# Mutating an antibody Fv against molybdopterin converting factor

The starting design is an antibody Fv that sits across a strand, a helix and neighbouring loops of molybdopterin converting factor.

Target: MEIQIISFGKISEFIAHQKLEISDISNTDELKAYLETSFPLLSNMKYKLSLNKDIVQENTAISNQDTVGIMPPFSGG

Starting design: VH: EVQLQQSGAELVKPGASVKLSCTASGFSLTFFTMHWVKQRPEKGLEWIGRIGPRSGETKYDPKFQDKATITADTSSNTAYLQLSSLTSEDTAVYYCAGQYAIVIHYWGQGTTLTVSS VL: DIQMTQSPASLSASVGETVTITCRASGNIYLQLAWYQQKQGKSPQLLVYNAAYLADGVPSRFSGSGSGTQYSLKINSLQPEDFGSYYCQHYQKSPWTFGGGTKLEIK

The two are predicted to dock like this:
């Protein structure tokens, strides 16, 4: 399947806006593990995923052509 | 320790088919996307295609679309490359390779295929 | 489809020299480029991924760089064990393609 990656803030310095072609990944938990293994700097920082503009708060299915945002957490608390 | 063990050398006649195998040990095949790569001295490394062993999803380089069939059997921890309608152009070393996350990280030892009359 | 143009096809250098191998992609690959080393009679081995990230166990004399369509592998202070063939490869989209290779020979 193919997904669109959109990165924000400091994350854009090492993960470009790009299309990723992925295999055997069907949900956001699997995608998170894939991204952290692929881009090790990500595993050492706090970030949030969005799926089609919605913040991912629990494991969610991913479909072909979905858009995944990778962003630092919002400030505040 | 992850190891990819490939089947032995093959000598076959033109027009035949052959099925090469690649067995993973140390980890389940399902942790990888499995790739096949052809190497001839004058052509370097050529990507044939890949399979996601859990989904069975495949992708091929168009020039191998009608030549190659990639399958996987998770119960035997083995991926396969079948080559059909063999010609002398198919004489090469064939590698299986395991993609872990975004990049190929593990390679089998290669299988030499010779297509000769 | 994205084609990789690798140069030079062959290179001779002495121990201690610095060499650079280049790859040009026919389209943007967004840093999704790997470098492999293949020694005579052996399988390829990963050196660099994501353009500049060294694989585990790779000596720091190896470095990758580049962006967009142009990428390089640099080997500082060449050692006798560094001779062999080197290939770049993109993984931005199917089909994955390799550069034509560079055969590095020690003088």

H: and L: mark heavy- and light-chain residues, unprefixed residues belong to the target, and numbering is sequential along each chain. All structures and effects come from computational prediction, not measurement.

CDR-H2 faces an acidic patch, where H:R50 and H:R54 form salt bridges with E21 and E30, and H:S55 hydrogen-bonds to D24. CDR-H3 rests against Y34, T37, S38 and F39, while the light chain meets the stretches A16 to E21 and S38 to P40. Each variant is compared with the reference, the best design so far.

## H:P53->T, H:Y100->L, H:A101->G and H:I102->L

Per the model, binding moves upward, and this variant becomes the reference. H:L102 keeps the isoleucine's contacts with S38 and F39 and also reaches L20 and Y34, while H:T53 gains a backbone hydrogen bond to D24. Packing at H:100 and H:101 loosens. Better hydrophobic burial may outweigh that loss, although no mutation is tested alone.

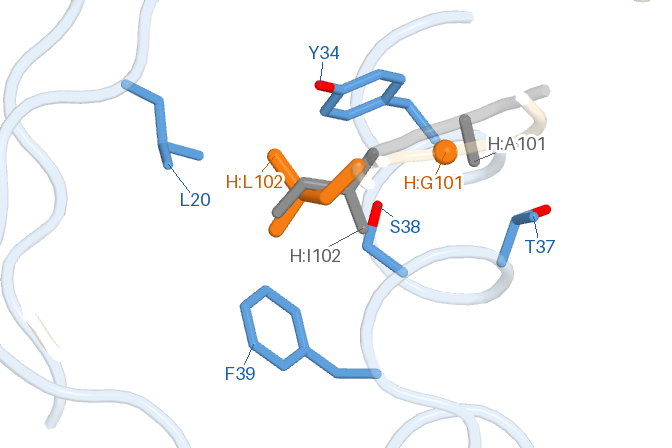
H:I102->L and H:A101->G beside L20, Y34, S38 and F39, with old side chains gray, new ones orange and target residues blue. These views use one predicted model apiece and draw its polar contacts as dashes; the discussion ignores those that don't recur across predictions.

## H:K59->Q, H:L102->G and L:Y30->V

This combination likely disfavors complex formation. Glycine at H:102 preserves the backbone bond to S38 but gives up all the leucine's packing, a plausible cause. L:V30 still meets Q18 and H:Q59 stays peripheral, while hydrogen bonds to S23 and Q18 disappear elsewhere.

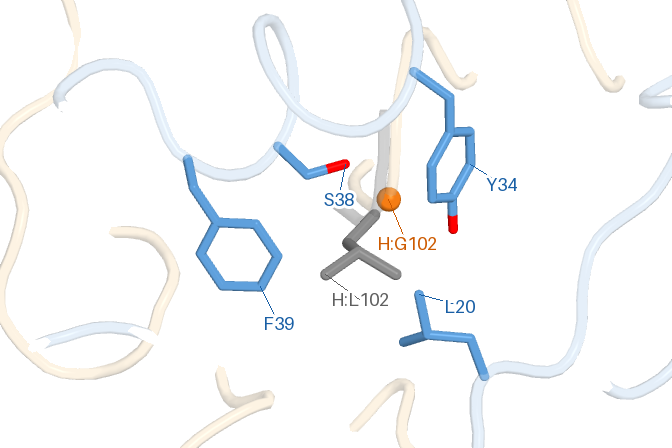
H:L102->G beside L20, Y34, S38 and F39.

## H:G52->D, H:G101->A, H:L102->F and L:Y30->L

The central prediction is a greatly weakened interaction. No reliable pose emerges, so explanations are tentative: aspartate at H:52 could repel D24, and phenylalanine could overfill the leucine's site.

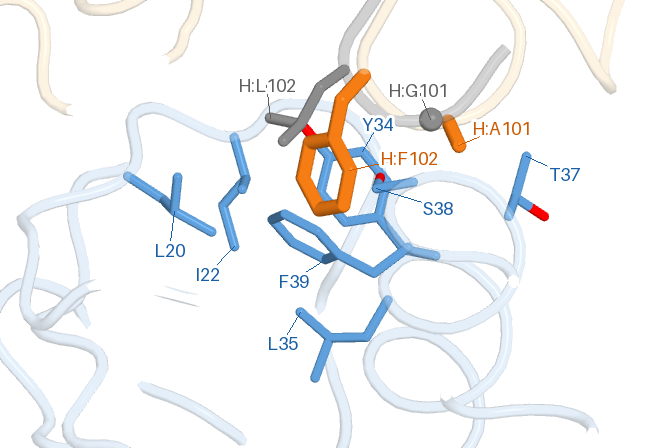
H:L102->F and H:G101->A overlaid on the reference pose near L20, Y34 and F39.

## H:G52->V, H:T53->V and H:L100->E

Judged against the reference, these mutations confer sharply diminished predicted binding. The model cannot place the Fv with confidence. H:G52 lies beside D24 in the reference, where a branched side chain may not fit.

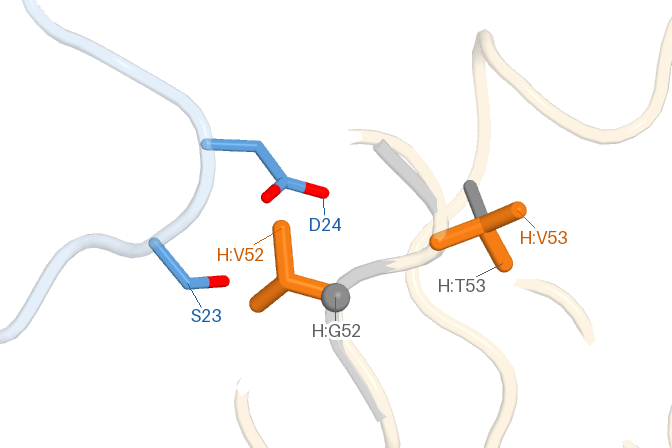
H:G52->V and H:T53->V overlaid on the reference pose near S23 and D24.

## H:S55->Y, L:Y30->R and L:K93->R

These mutations compromise predicted affinity. H:Y55 spreads over D24, I25, S26 and E30 but gives up serine's side-chain bond to D24, and L:R30 loses the packing on Q18. The added contacts apparently fail to compensate.

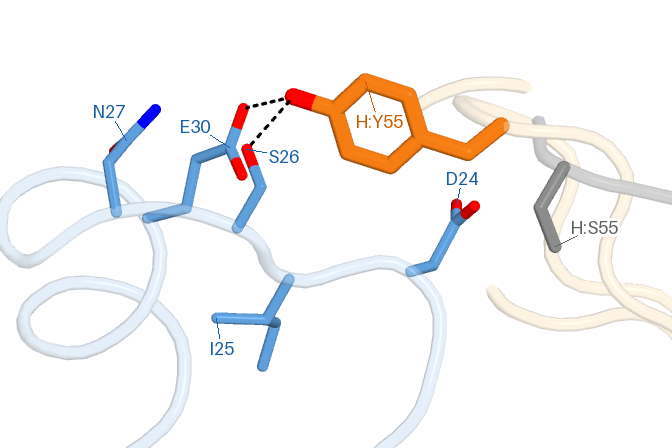
H:S55->Y beside D24, I25, S26 and E30.

## H:G52->K, H:L100->R and H:G101->Y

Modelled binding moves steeply downward, and the pose is uncertain. Two glycines lying close to the target acquire large side chains, so crowding is a reasonable inference.

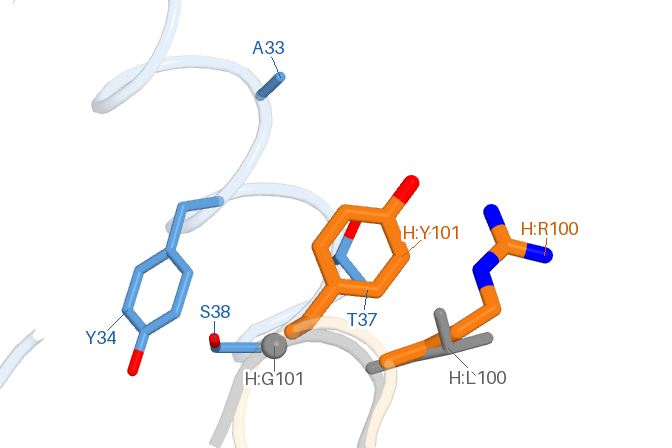
H:G101->Y and H:L100->R overlaid on the reference pose near Y34, T37 and S38.

## H:L29->I, H:F32->M and L:Q32->L

This set likely favors complex formation and is carried forward. L:L32 trades a hydrogen bond to Q18 for packing against F39, and L:Y30 gains contact with A16. Covering an aromatic ring with a nonpolar side chain may explain the gain, though the heavy-chain mutations, which make little or no contact, could act indirectly.

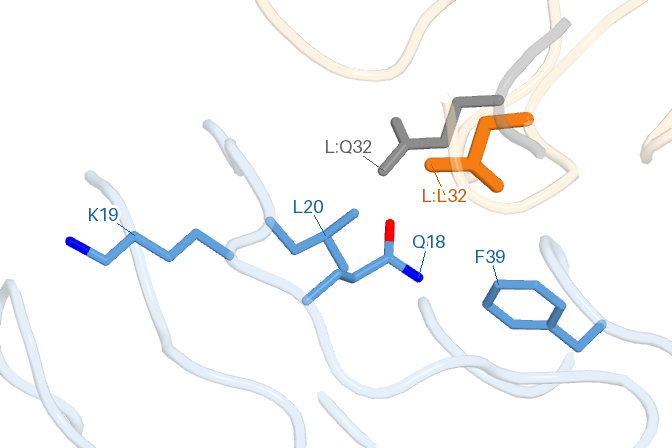
L:Q32->L beside Q18, L20 and F39.

## H:T53->P, H:R54->K and H:L100->R

These changes leave the predicted interaction essentially alone, and the reference stands. Lysine preserves the salt bridge to E30, and H:R100 only grazes T37. Proline removes a backbone bond to D24, possibly offset by a new bond from H:E57 to S23.

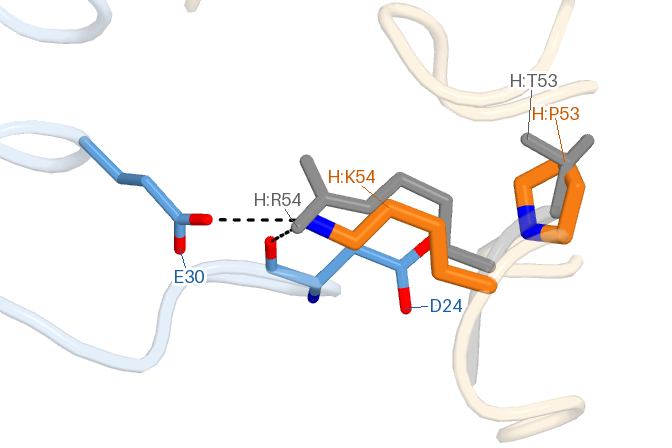
H:R54->K and H:T53->P beside D24 and E30.

## H:G52->D, H:L100->E and H:G101->S

Relative to the reference, this variant shows much poorer computed binding. There is no dependable structure to interpret, but it again puts a carboxylate near D24, where repulsion and crowding are both plausible.

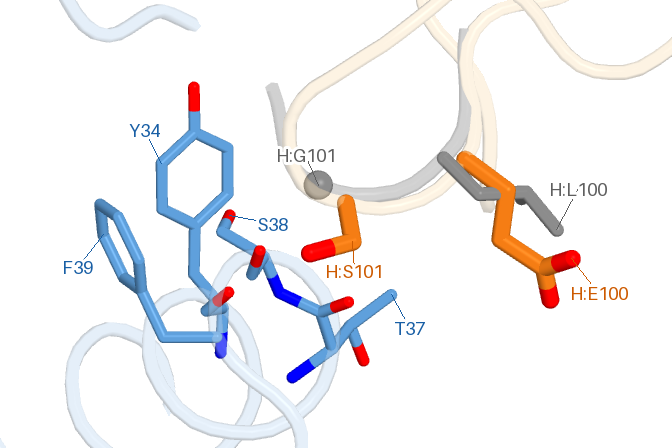
H:G101->S and H:L100->E overlaid on the reference pose near Y34, T37 and S38.

## H:R50->P, H:G52->P, H:R54->P and L:Y30->D

These mutations severely compromise expected affinity and leave the pose unresolved. They remove the arginines that pair with E21 and E30, and three prolines probably distort CDR-H2.

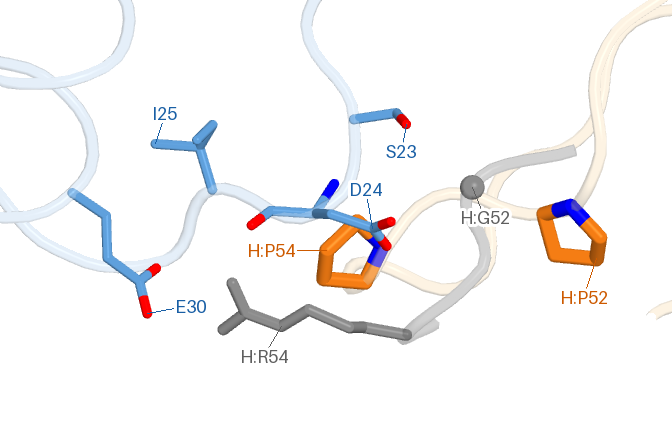
H:R54->P and H:G52->P overlaid on the reference pose near S23, D24 and E30.

## H:T33->S, H:S55->M, H:L102->R and L:Y53->R

Per the model, binding falls far below the reference. No trustworthy pose results, but arginine at H:102 would bring charge among L20, Y34 and F39, and methionine cannot reproduce serine's hydroxyl bond to D24.

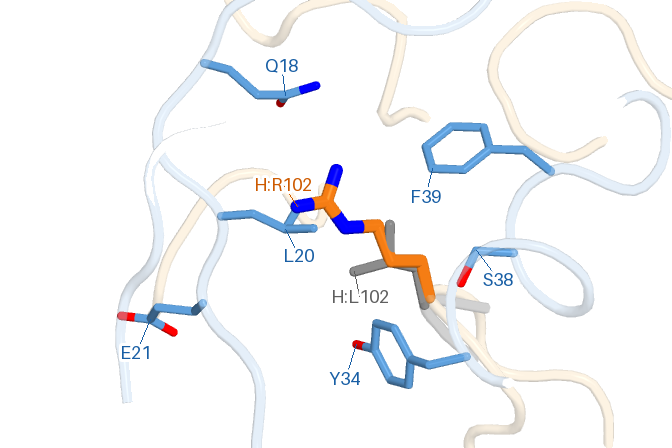
H:L102->R overlaid on the reference pose near L20, Y34 and F39.

## H:G52->E, L:Y49->V and L:S94->H

This combination likely disfavors complex formation strongly. H:E52 hydrogen-bonds to S23 but brings its negative charge close to D24. The H:R50 salt bridge and the H:S55 bonds vanish, suggesting a displaced loop, and L:H94 loses serine's bonds to E21. New contacts, including an H:K59 salt bridge to E21, appear insufficient.

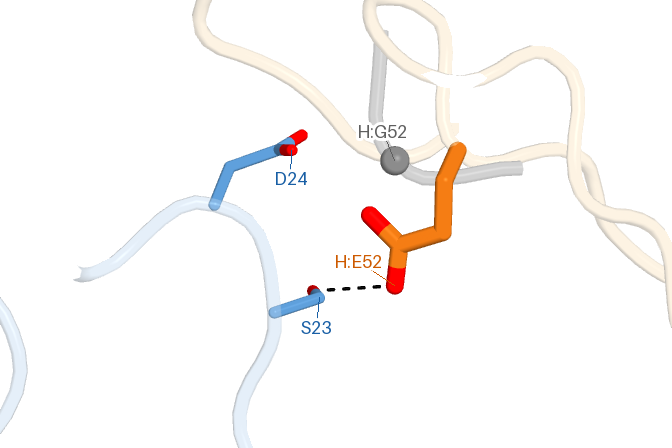
H:G52->E beside S23 and D24.

## H:R50->F, L:Y30->I and L:L32->Y

Here the modelled interaction weakens greatly. Phenylalanine cannot pair with E21, L:I30 withdraws from A16 and Q18, and L:Q92 loses its bond to the K19 backbone. These losses seem to dominate, even though L:Y32 contacts both Q18 and F39 and H:K59 picks up E21.

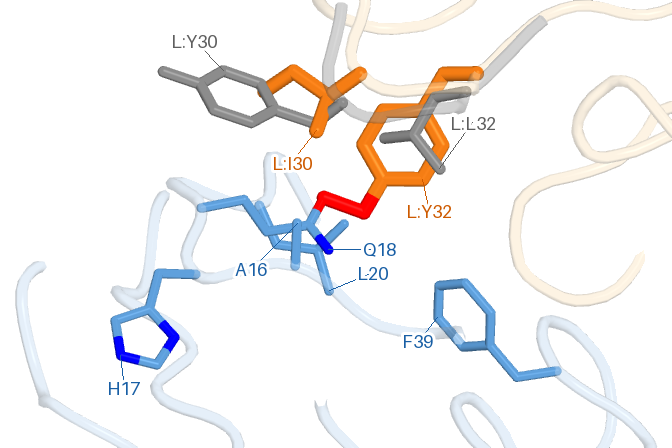
L:L32->Y and L:Y30->I beside A16, Q18 and F39.

## H:G52->Y, L:Y30->R, L:L32->V and L:Y49->L

Judged against the reference, this set confers far weaker predicted binding, with no reliable placement. Tyrosine may be too bulky at H:52, and the light-chain mutations alter residues that cover A16, Q18, F39 and P40.

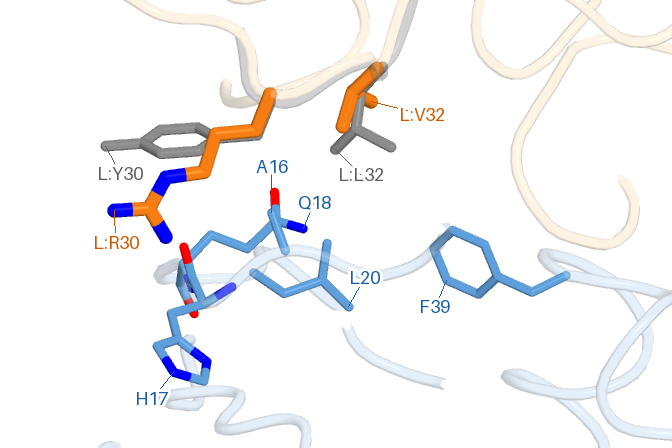
L:Y30->R and L:L32->V overlaid on the reference pose near A16, Q18 and F39.

## H:R54->K, H:L100->R, L:K93->R and L:S94->T

These mutations spare predicted affinity without improving it, so the reference stays. Threonine retains a hydroxyl and both bonds to E21. H:K54 holds D24 but this time lacks the E30 salt bridge, suggesting that the bridge is dispensable.

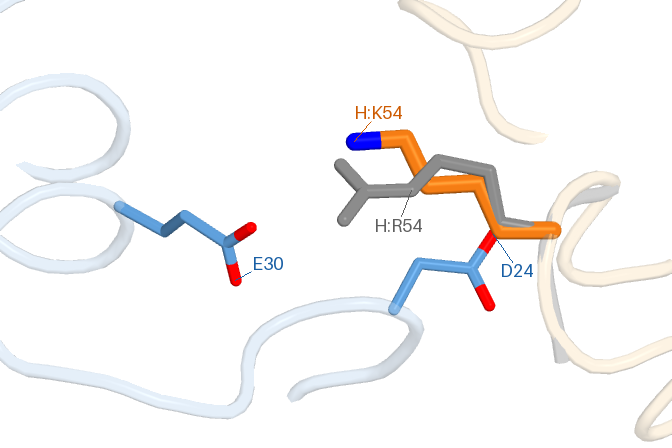
H:R54->K beside D24 and E30.

## H:R54->Y, H:L100->W, L:L31->F and L:K93->R

Computed binding moves sharply downward. H:Y54 keeps D24 and loses E30, H:W100 packs against T37, and L:F31 makes no stable contact. Since the preceding variant tolerates losing the same salt bridge, the contacts do not explain this drop.

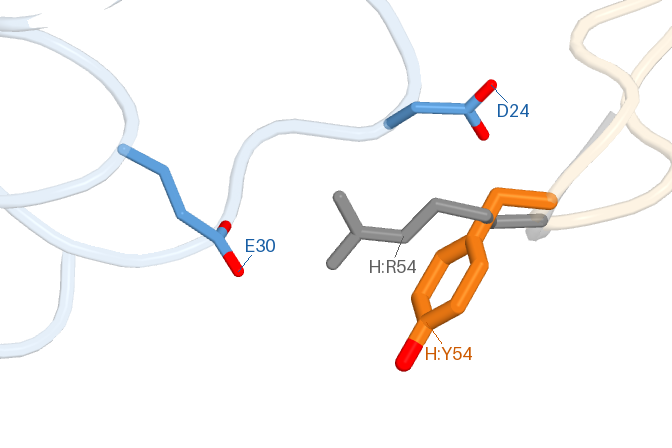
H:R54->Y beside D24 and E30.

## H:T53->R, H:L102->W, L:Y53->T and L:S94->V

This variant likely disfavors complex formation by a wide margin, and its pose is uncertain. Tryptophan may exceed the space at H:102, while valine lacks the hydroxyl that bonds to E21.

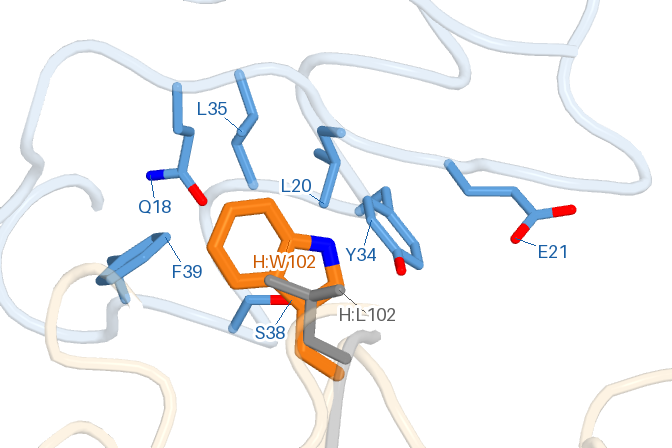
H:L102->W overlaid on the reference pose near L20, Y34 and F39.

## H:T30->R, H:H105->R and L:K93->R

Together these mutations strengthen the predicted interaction, and they are kept. H:R105 reaches the T37 backbone with a hydrogen bond, where histidine makes no lasting contact, and L:Q92 gains a bond to Q18. H:R30 and L:R93 remain peripheral. Added positive charge may also suit this acidic target, but the contributions cannot be separated.

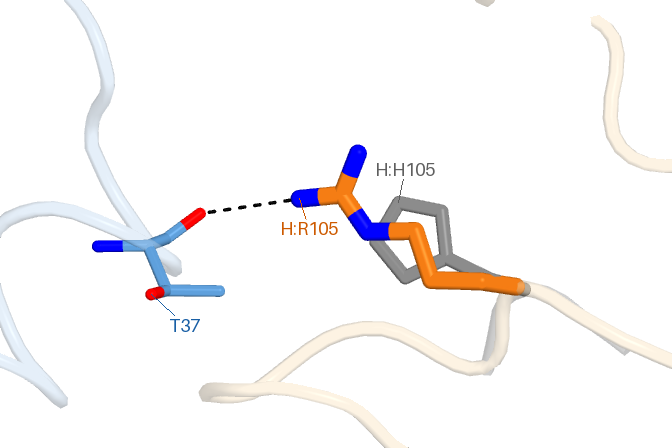
H:H105->R beside T37.

## The resulting design

The best design combines H:L29->I, H:T30->R, H:F32->M, H:P53->T, H:Y100->L, H:A101->G, H:I102->L, H:H105->R, L:Q32->L and L:K93->R. It is predicted to bind far better than the start, with a confidently modelled interface.

Final design: VH: EVQLQQSGAELVKPGASVKLSCTASGFSIRFMTMHWVKQRPEKGLEWIGRIGTRSGETKYDPKFQDKATITADTSSNTAYLQLSSLTSEDTAVYYCAGQLGLVIRYWGQGTTLTVSS VL: DIQMTQSPASLSASVGETVTITCRASGNIYLLLAWYQQKQGKSPQLLVYNAAYLADGVPSRFSGSGSGTQYSLKINSLQPEDFGSYYCQHYQRSPWTFGGGTKLEIK

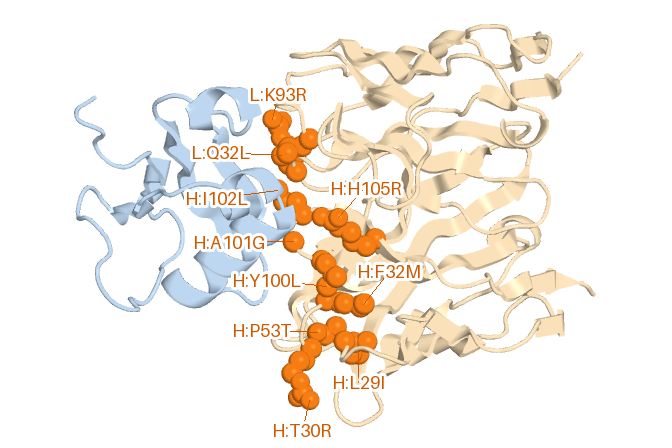
The final complex, with the target pale blue, the binder pale orange and mutated side chains as orange spheres.

## What the target wants from a binder

On the hydrophobic patch, the predictions favor medium-sized aliphatic side chains: leucine at H:102 against L20, Y34 and F39, and leucine at L:32 against F39. On the acidic patch they favor arginine at H:50 and serine or threonine at L:94 for E21, with arginine or lysine at H:54 and serine at H:55 around D24. Tyrosine at L:30 covers A16 and Q18, and arginine at H:105 reaches the T37 backbone.

The predictions argue against replacing H:G52, removing the basic residues at H:50 and H:54, or putting glycine, arginine or an aromatic residue at H:102. Because every variant carries several mutations, each preference remains an inference from combinations.